Target, a haloacid dehalogenase domain hydrolase from Ilyobacter: MKKFDLVIFDLDGTLTDSRVGITKSVSYALDKMGIKPTSLKELEHFIGPPLMDTFMGHYKFSKCDSEKAVNLFRERYSEKGLYENIPFHNINTLLSDLKKSGMKLAVATSKPQHFSEKILDHFLLSQYFDEIIGSSLDNSFSHKNEIIAETLKRFPGISKEKTVMVGDRKFDIEGARENGILSIGVKYGFADPGEIDAACPQFQADNVEDLFKILL

Starting binder, a nanobody: QVQLQESGGGLVQPGGSLRLSCAASGFTFSKYFMSWVRQAPGEGREWVSDISSSGDRTYYADSVKGRFTIARDNVKNTLYLLMDSLKSDDTAVYYCARLDIGDSVFQFGYYWGQGTQVTVSS

Predicted starting complex, target first:
């Protein structure tokens, strides 16, 4: 007997690892500002905090130079970095197994709808999802709780008790709670230390293999 | 300062054609992915089409595929939307848009123009 009828996934940090696109775009900005980082891994501290704060705090840029660096980051990220994602290991197999078990699958992401669809199409993952809901273009729903609410409207025959939200940030867990559904906090994404624990999800997963155990 | 100014809207009969233009300034236009988005009366904004920075990749919503063509001129810093075989359902304000990354890498939004009205009526 399956525990859930509907599984809702976040995109960045849950299905896809966007570290490469972000760190390459930071590296591009730093290079144009005369700084050669030793590795892309050393740039992962840019993931999460405001870009201005990180350029000013870590690299001691003036406000003016930080604005230039942020603009350089945006140039590369919008052109290339948005598509430089890697699916997390075994995500394809997980999604395939969930569909075979008769579950409905959806994406609820803060990323704009059409970019999210393009990324999922690129990795041949879109075929598994019954619905893909991204942020609205006019910001009428752009917070995670609103995106989850919109997603739930697409599945009126499925009870909230049989629905779970899977995400890597506190916003996924809080958004699920606000909608009266269960949550799984994944710890392999972009959460700060202790963030998932403090948000109190019903389940936690250290890796994709743990998702298999929880969902199947 | 990012500025986007649309033009070329108007009243047209069903089956007609129209070309929209968007003059861009305040940023390096040739470096940015650009979009057309429309908003019909009483509805939310609907994505229409995207074009890559070089113009070599284009994307269309199913509702306009085969009828609309997005193009850009990186010398003139101008984005275009050629609309053919117009239907009453195409009536909307059309916005030129540039994707923006907010304060952090996970925040997204668009810079918007002021829009140009397209009305298809018989």
């Amino acid at each position: 007997m399956k525990k859930f009828d509907l599984v809702i996934f976040d995109l960045d940090g849950t299905l896809t690892d966007s570290r490469v696109g972000i760190t390459k775009s930071v590296s591009y900005a730093l290079d144009k500002m005369g700084i050669k980082p030793t590795s892309l891994k050393e740039l992962e501290h840019f993931i999460g905090p405001p870009l201005m704060d990180t350029f000013m705090g870590h690299y001691k840029f003036s406000k003016c130079d930080s604005e230039k660096a942020v603009n350089l980051f945006r140039e590369r990220y919008s052109e290339k970095g948005l598509y430089e994602n890697i699916p997390f290991h075994n995500i394809n197999t997980l999604l395939s197994d969930l569909k075979k078990s008769g579950m409905k699958l959806a994406v609820a992401t803060s990323k704009p709808q059409h970019f999210s669809e393009k990324i999922l199409d690129h990795f041949l993952l879109s075929q598994y999802f019954d619905e893909i809901i991204g942020s609205s273009l006019d910001n009428s729903f752009s917070h995670k709780n609103e995106i989850i609410a919109e997603t739930l409207k697409r599945f009126p025959g499925i009870s909230k008790e049989k629905t779970v939200m899977v995400g890597d940030r506190k916003f996924d867990i809080e958004g699920a709670r606000e909608n009266g559904i269960l949550s799984i906090g994944v710890k392999y994404g972009f959460a700060d230390p202790g963030e998932i624990d403090a948000a109190c999800p019903q389940f936690q997963a250290d890796n994709v293999e743990d998702l298999f155990k929880i969902l199947l | 300062q990012v500025q986007l100014q649309e033009s070329g809207g108007g009243l047209v009969q069903p089956g007609g054609s129209l070309r929209l233009s968007c003059a861009a300034s305040g940023f390096t236009f040739s470096k940015y992915f650009m979009s057309w988005v429309r908003q019909a009366p009483g509805e939310g904004r609907e994505w229409v089409s995207d074009i890559s920075s070089s113009g070599d990749r284009t994307y269309y919503a199913d509702s306009v595929k085969g009828r609309f063509t997005i193009a850009r001129d990186n010398v003139k810093n101008t984005l275009y939307l050629l609309m053919d075989s117009l239907k009453s359902d195409d009536t909307a304000v059309y916005y030129c848009a540039r994707l923006d990354i907010g304060d952090s890498v996970f925040q997204f939004g668009y810079y918007w123009g002021q829009g140009t009205q397209v009305t298809v009526s018989s």

The site spans target helices and loops. The binder's CDR3 covers a largely hydrophobic surface that includes target Ile22, Leu51, Phe73 and Tyr77, while CDR1 and CDR2 meet target Glu75, Glu79, His114 and Lys118. Numbering is sequential along each chain and follows no antibody scheme. All structures and outcomes here come from computation rather than experiment. Each mutant carries swaps in the binder and is compared with the incumbent, the best design so far.

The predicted effect of p.Asp100Ala in CDR3 is strongly positive. Asp100 forms a salt bridge with target Arg74, whereas alanine has no lasting contact with the target. The contacts do not explain the gain, though the carboxylate may cost more to desolvate than the bridge repays. This mutant becomes the incumbent.

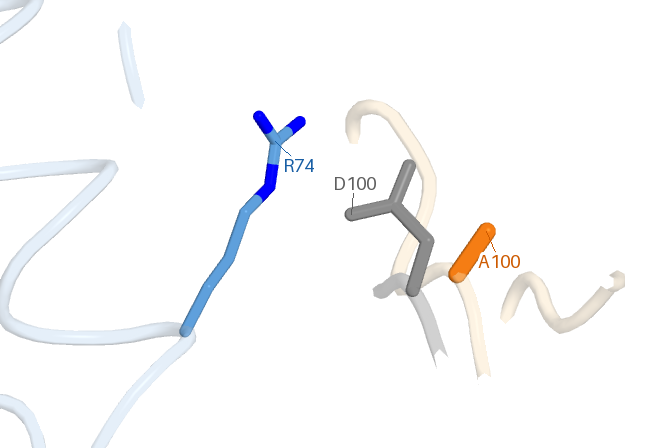
The p.Asp100Ala swap beside target Arg74, with the old side chain gray, the new one orange and the target residue blue. These views use one predicted model apiece and draw its polar contacts as dashes; a bond that most other predictions lack is treated as absent in the text.

With p.Phe33Gln/p.Ile101Glu/p.Phe106Ala, the modelled interface deteriorates sharply. In the incumbent, CDR1 Phe33 rests against target Tyr83 and Phe115. In CDR3, Ile101 lies on target Arg74 and Tyr77, and Phe106 on target Asp12, Ile22, Ile47 and Phe190. The mutant cannot be placed reliably on the target. Lost hydrophobic packing is a plausible cause, but no single swap can be blamed, and none is kept.

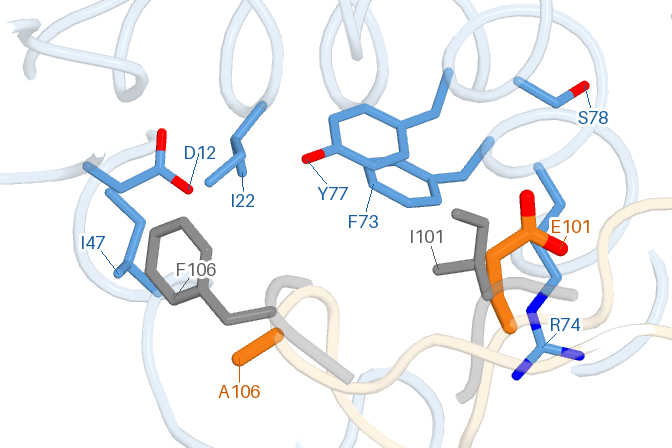
The p.Ile101Glu and p.Phe106Ala swaps, with target residues including Ile22, Ile47, Arg74 and Tyr77.

The mutant p.Thr58Gly/p.Tyr59Asp/p.Ser104Thr is superior by the score and takes over as incumbent. In CDR2, Asp59 keeps tyrosine's packing against target Lys118 and adds a salt bridge to it, while position 58 has no stable contact before or after. In CDR3, Ser104 only grazes target Gly48 and Pro49, whereas Thr104 settles against target Pro50. Binder Phe33 also gains packing with target Ser78 and a backbone hydrogen bond to target Glu79. The new charge pair could account for the gain, but its share is not isolated.

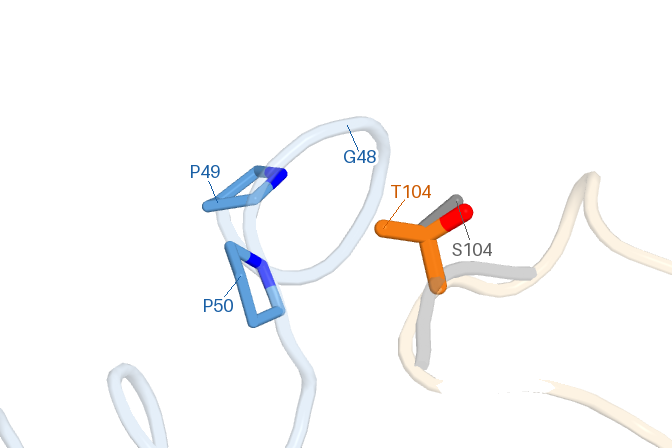
The p.Ser104Thr swap beside target Gly48, Pro49 and Pro50.

The combination p.Ser53Arg/p.Ile101Trp/p.Val105Thr is expected to be a much weaker binder, so the incumbent stands. CDR2 Ser53 hydrogen-bonds to target Glu79, Ile101 has packing and a backbone hydrogen bond with target Arg74, and Val105 sits among target Ile22, Leu51 and Phe73. No trustworthy bound arrangement emerges for the mutant. Crowding at 53 or 101, or a hydroxyl in the nonpolar surroundings of 105, could each contribute.

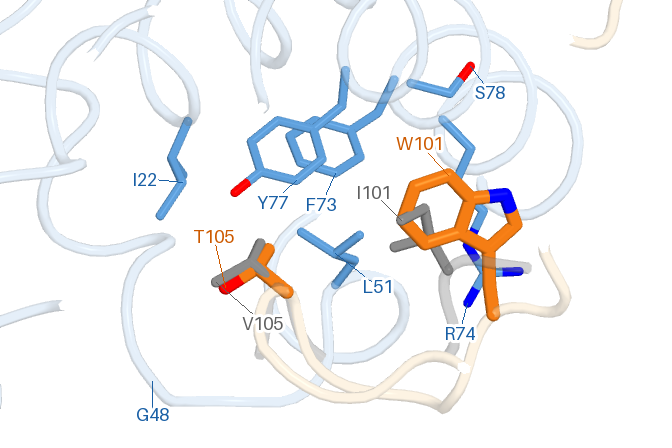
The p.Val105Thr and p.Ile101Trp swaps, with target residues including Ile22, Leu51, Phe73 and Arg74.

The modelled interface improves with p.Phe33Pro in CDR1, and the swap is carried forward. Phenylalanine touches target Ser78 and Phe115 and makes a backbone hydrogen bond to target Glu79. Proline gives up Phe115 and that bond, lying against Ser78 and Glu79. The contacts alone do not explain the benefit; proline's ring may hold the loop in a shape that suits this helix.

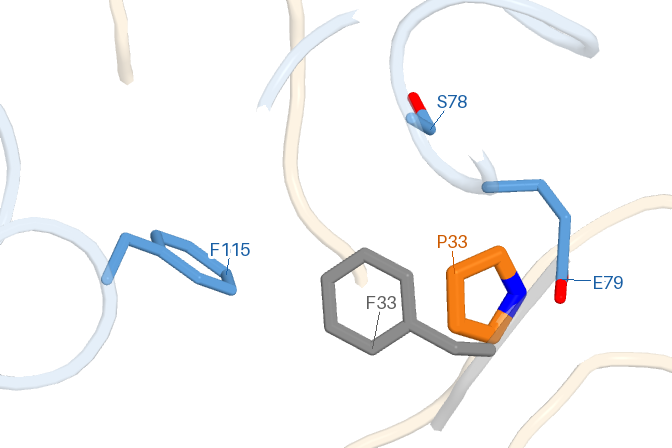
The p.Phe33Pro swap with target Ser78, Glu79 and Phe115.

For p.Asp50Thr in CDR2, the predicted effect is strongly negative. Aspartate hydrogen-bonds to target His114 and forms a salt bridge with target Lys118, while neutral threonine merely brushes His114. Losing these polar interactions with nothing in return is the likely cost. Asp50 stays.

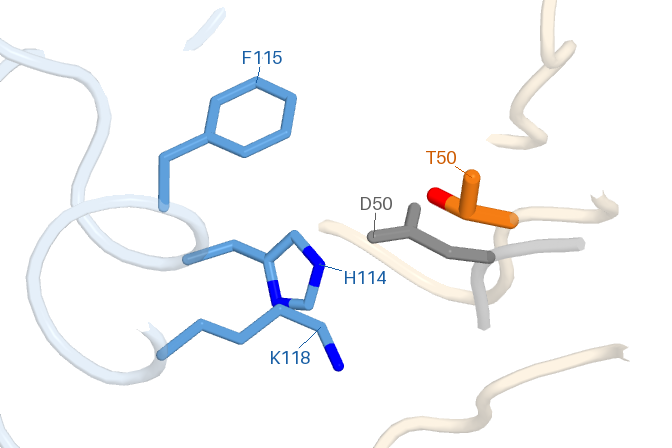
The p.Asp50Thr swap with target His114, Phe115 and Lys118.

The CDR2 swap p.Asp59Glu leaves the score about level. Glutamate retains the salt bridge with target Lys118 without aspartate's packing, and binder Tyr110 picks up contact with target Phe115. Either acid seems able to reach the flexible lysine. The incumbent keeps Asp59.

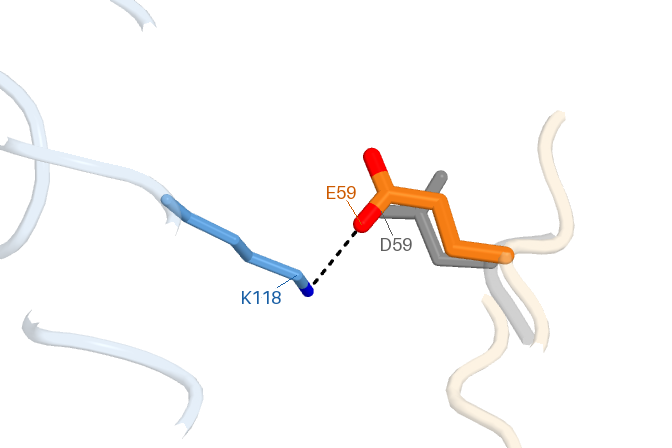
The p.Asp59Glu swap beside target Lys118.

In CDR3, p.Phe108Trp has an essentially neutral predicted effect and is not adopted. Both aromatic side chains lie against target Tyr77, Leu82, Lys111 and Pro112, although binder Phe106 loses touch with target Asp12 in the mutant. The site appears to accept the larger ring without rewarding it.

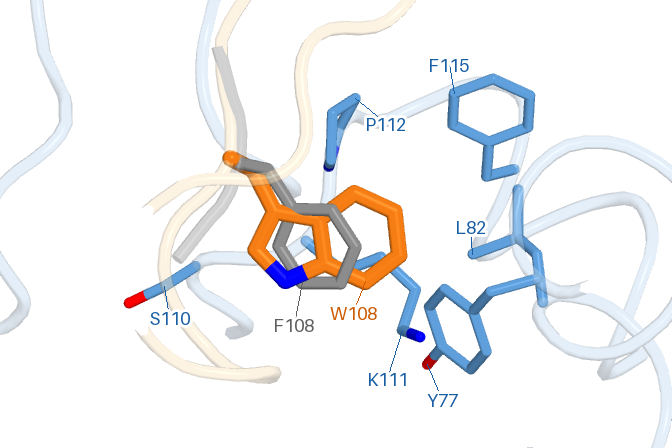
The p.Phe108Trp swap, with target residues including Tyr77, Leu82, Lys111 and Pro112.

The CDR2 mutant p.Asp50Glu is expected to bind about as well as the incumbent, which stays. Glutamate trades aspartate's bonds to target His114 and Lys118 for a hydrogen bond to target Tyr83 and packing against target Phe115. The original partners therefore seem dispensable if others replace them, which glutamate achieves and threonine does not.

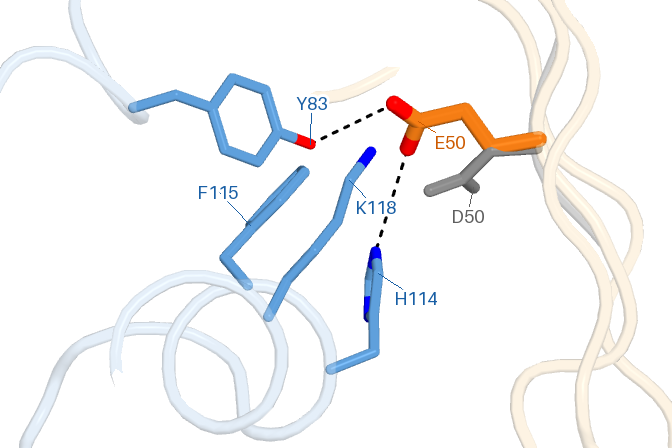
The p.Asp50Glu swap with target Tyr83, His114, Phe115 and Lys118.

By the score, p.Tyr32Ile/p.Gly102Met/p.Phe106Leu is far inferior, and it is dropped. CDR1 Tyr32 spans target Arg74, Glu75 and Ser78, but isoleucine reaches only Glu75. In CDR3, Met102 preserves glycine's backbone hydrogen bond to target Arg74. Leu106 only skims target Ile22, Ile47, Arg169 and Phe190, in a pocket where phenylalanine packs. Reduced aromatic surface may be responsible, though the methionine cannot be ruled out.

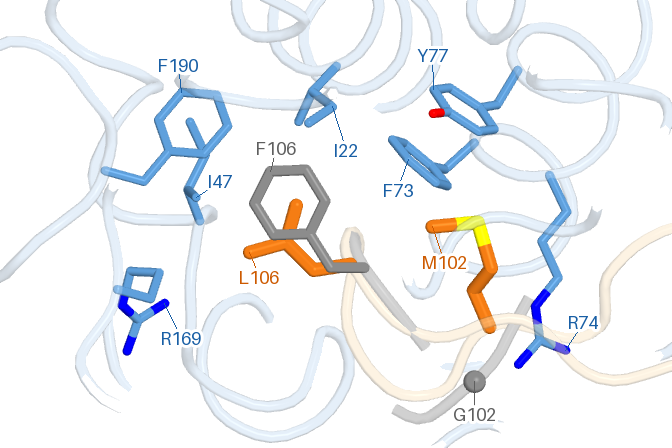
The p.Phe106Leu and p.Gly102Met swaps, with target residues including Ile22, Ile47, Arg74 and Phe190.

The modelled interface deteriorates greatly with p.Phe108Lys in CDR3. Lysine still lies along target Tyr77 and Leu82, but loses the packing with target Lys111 and Pro112 and brings its positive charge near that of Lys111. Binder Phe106 also loses target Asp12 and Ile22, and binder Ser53 its backbone hydrogen bond to target Glu79. Since tryptophan is tolerated, repulsion and the missing ring probably unsettle the wider interface. Phe108 is retained.

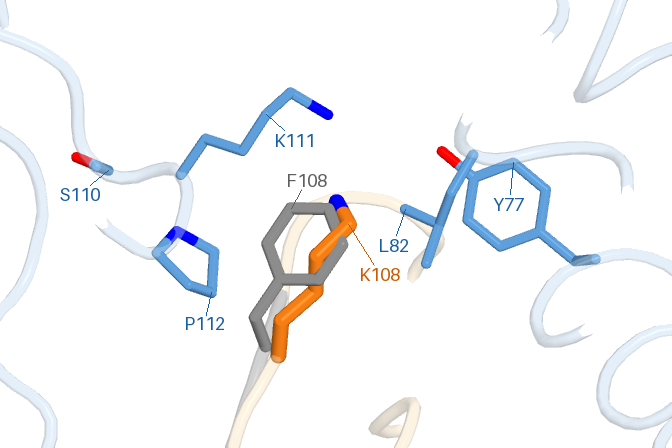
The p.Phe108Lys swap, with target residues including Tyr77, Leu82, Lys111 and Pro112.

Little changes in the prediction with p.Tyr32Phe in CDR1. The ring still meets target Arg74 and Glu75, and only the contact with target Ser78 goes, suggesting that the hydroxyl adds little. Tyr32 remains.

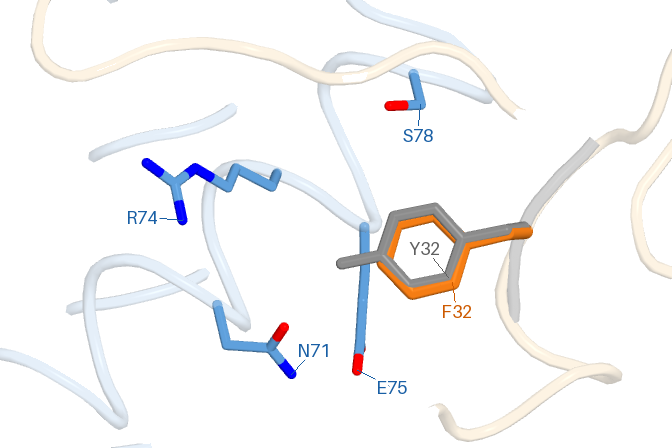
The p.Tyr32Phe swap with target Asn71, Arg74, Glu75 and Ser78.

The CDR2 reversion p.Gly58Thr scores on a par with the incumbent, which keeps Gly58. Neither residue engages the target consistently. The earlier gain from p.Thr58Gly/p.Tyr59Asp/p.Ser104Thr thus more likely comes from position 59, position 104 or both.

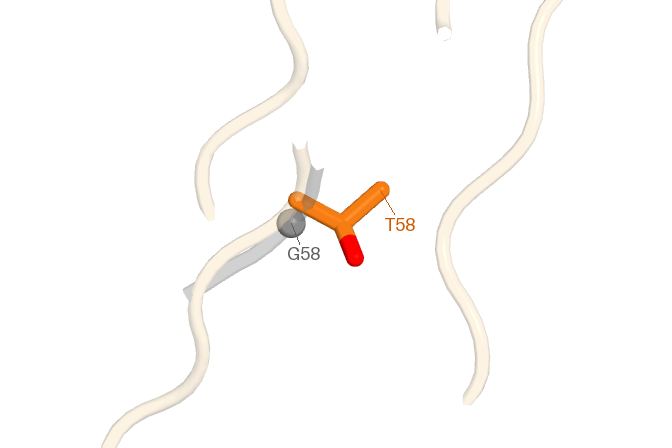
The p.Gly58Thr swap, with no target residue near enough to draw.

With p.Lys31Asp in CDR1, the nanobody is expected to be a weaker binder. Both side chains rest against target Glu75, but aspartate sets a negative charge beside that carboxylate. Repulsion is the likely penalty, and Lys31 stays.

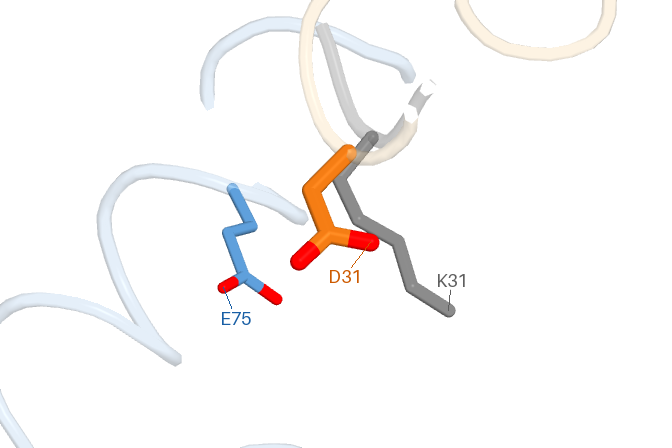
The p.Lys31Asp swap beside target Glu75.

The modelled interface holds roughly steady with p.Val105Pro in CDR3. Proline keeps valine's contacts with target Ile22, Leu51 and Phe73 and exchanges target Ile47 for Tyr77. Either compact nonpolar residue seems to suit this patch, and Val105 is kept.

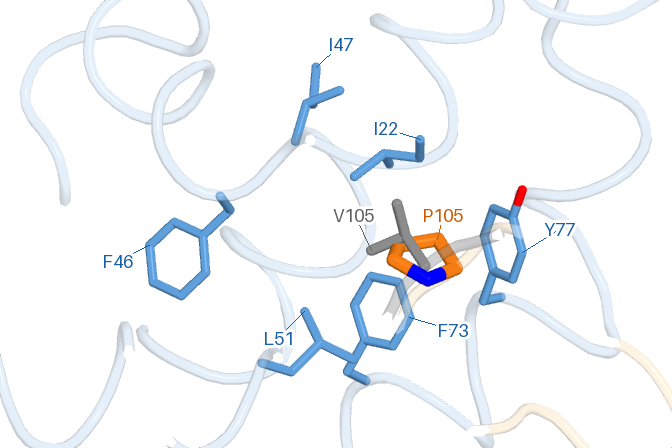
The p.Val105Pro swap, with target residues including Ile22, Ile47, Leu51, Phe73 and Tyr77.

The best design overall is p.Phe33Pro/p.Thr58Gly/p.Tyr59Asp/p.Asp100Ala/p.Ser104Thr. It is far superior to the start by the score, and its interface is predicted with confidence.

Final binder: QVQLQESGGGLVQPGGSLRLSCAASGFTFSKYPMSWVRQAPGEGREWVSDISSSGDRGDYADSVKGRFTIARDNVKNTLYLLMDSLKSDDTAVYYCARLAIGDTVFQFGYYWGQGTQVTVSS

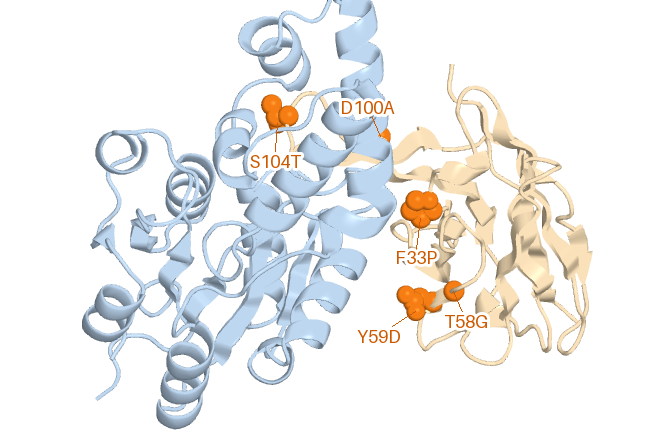
The final complex, with the target pale blue, the binder pale orange and side chains that differ from the start as orange spheres.

Against this target, the predictions favor a CDR3 with a nonpolar face: phenylalanine or tryptophan at 108 against target Tyr77 and Leu82, valine or proline at 105 against target Leu51 and Phe73, and alanine over aspartate at 100. Binder Ile101 and Phe106 look worth keeping, although they are altered only in combinations. The backbone of binder 101 to 103 hydrogen-bonds to target Arg74 and Leu51, and the unvaried framework residues Val37, Arg45 and Trp112 cover target Leu137.

Around that core, the predictions favor proline at binder 33 and accept either aspartate or glutamate at binder 50 and 59, facing the target helix that carries His114 and Lys118. An aromatic ring at binder 32 and serine at 53 fit along the target helix from Arg74 to Glu79. They disfavor threonine at binder 50, an acid at 31 beside target Glu75, and lysine at 108 beside target Lys111.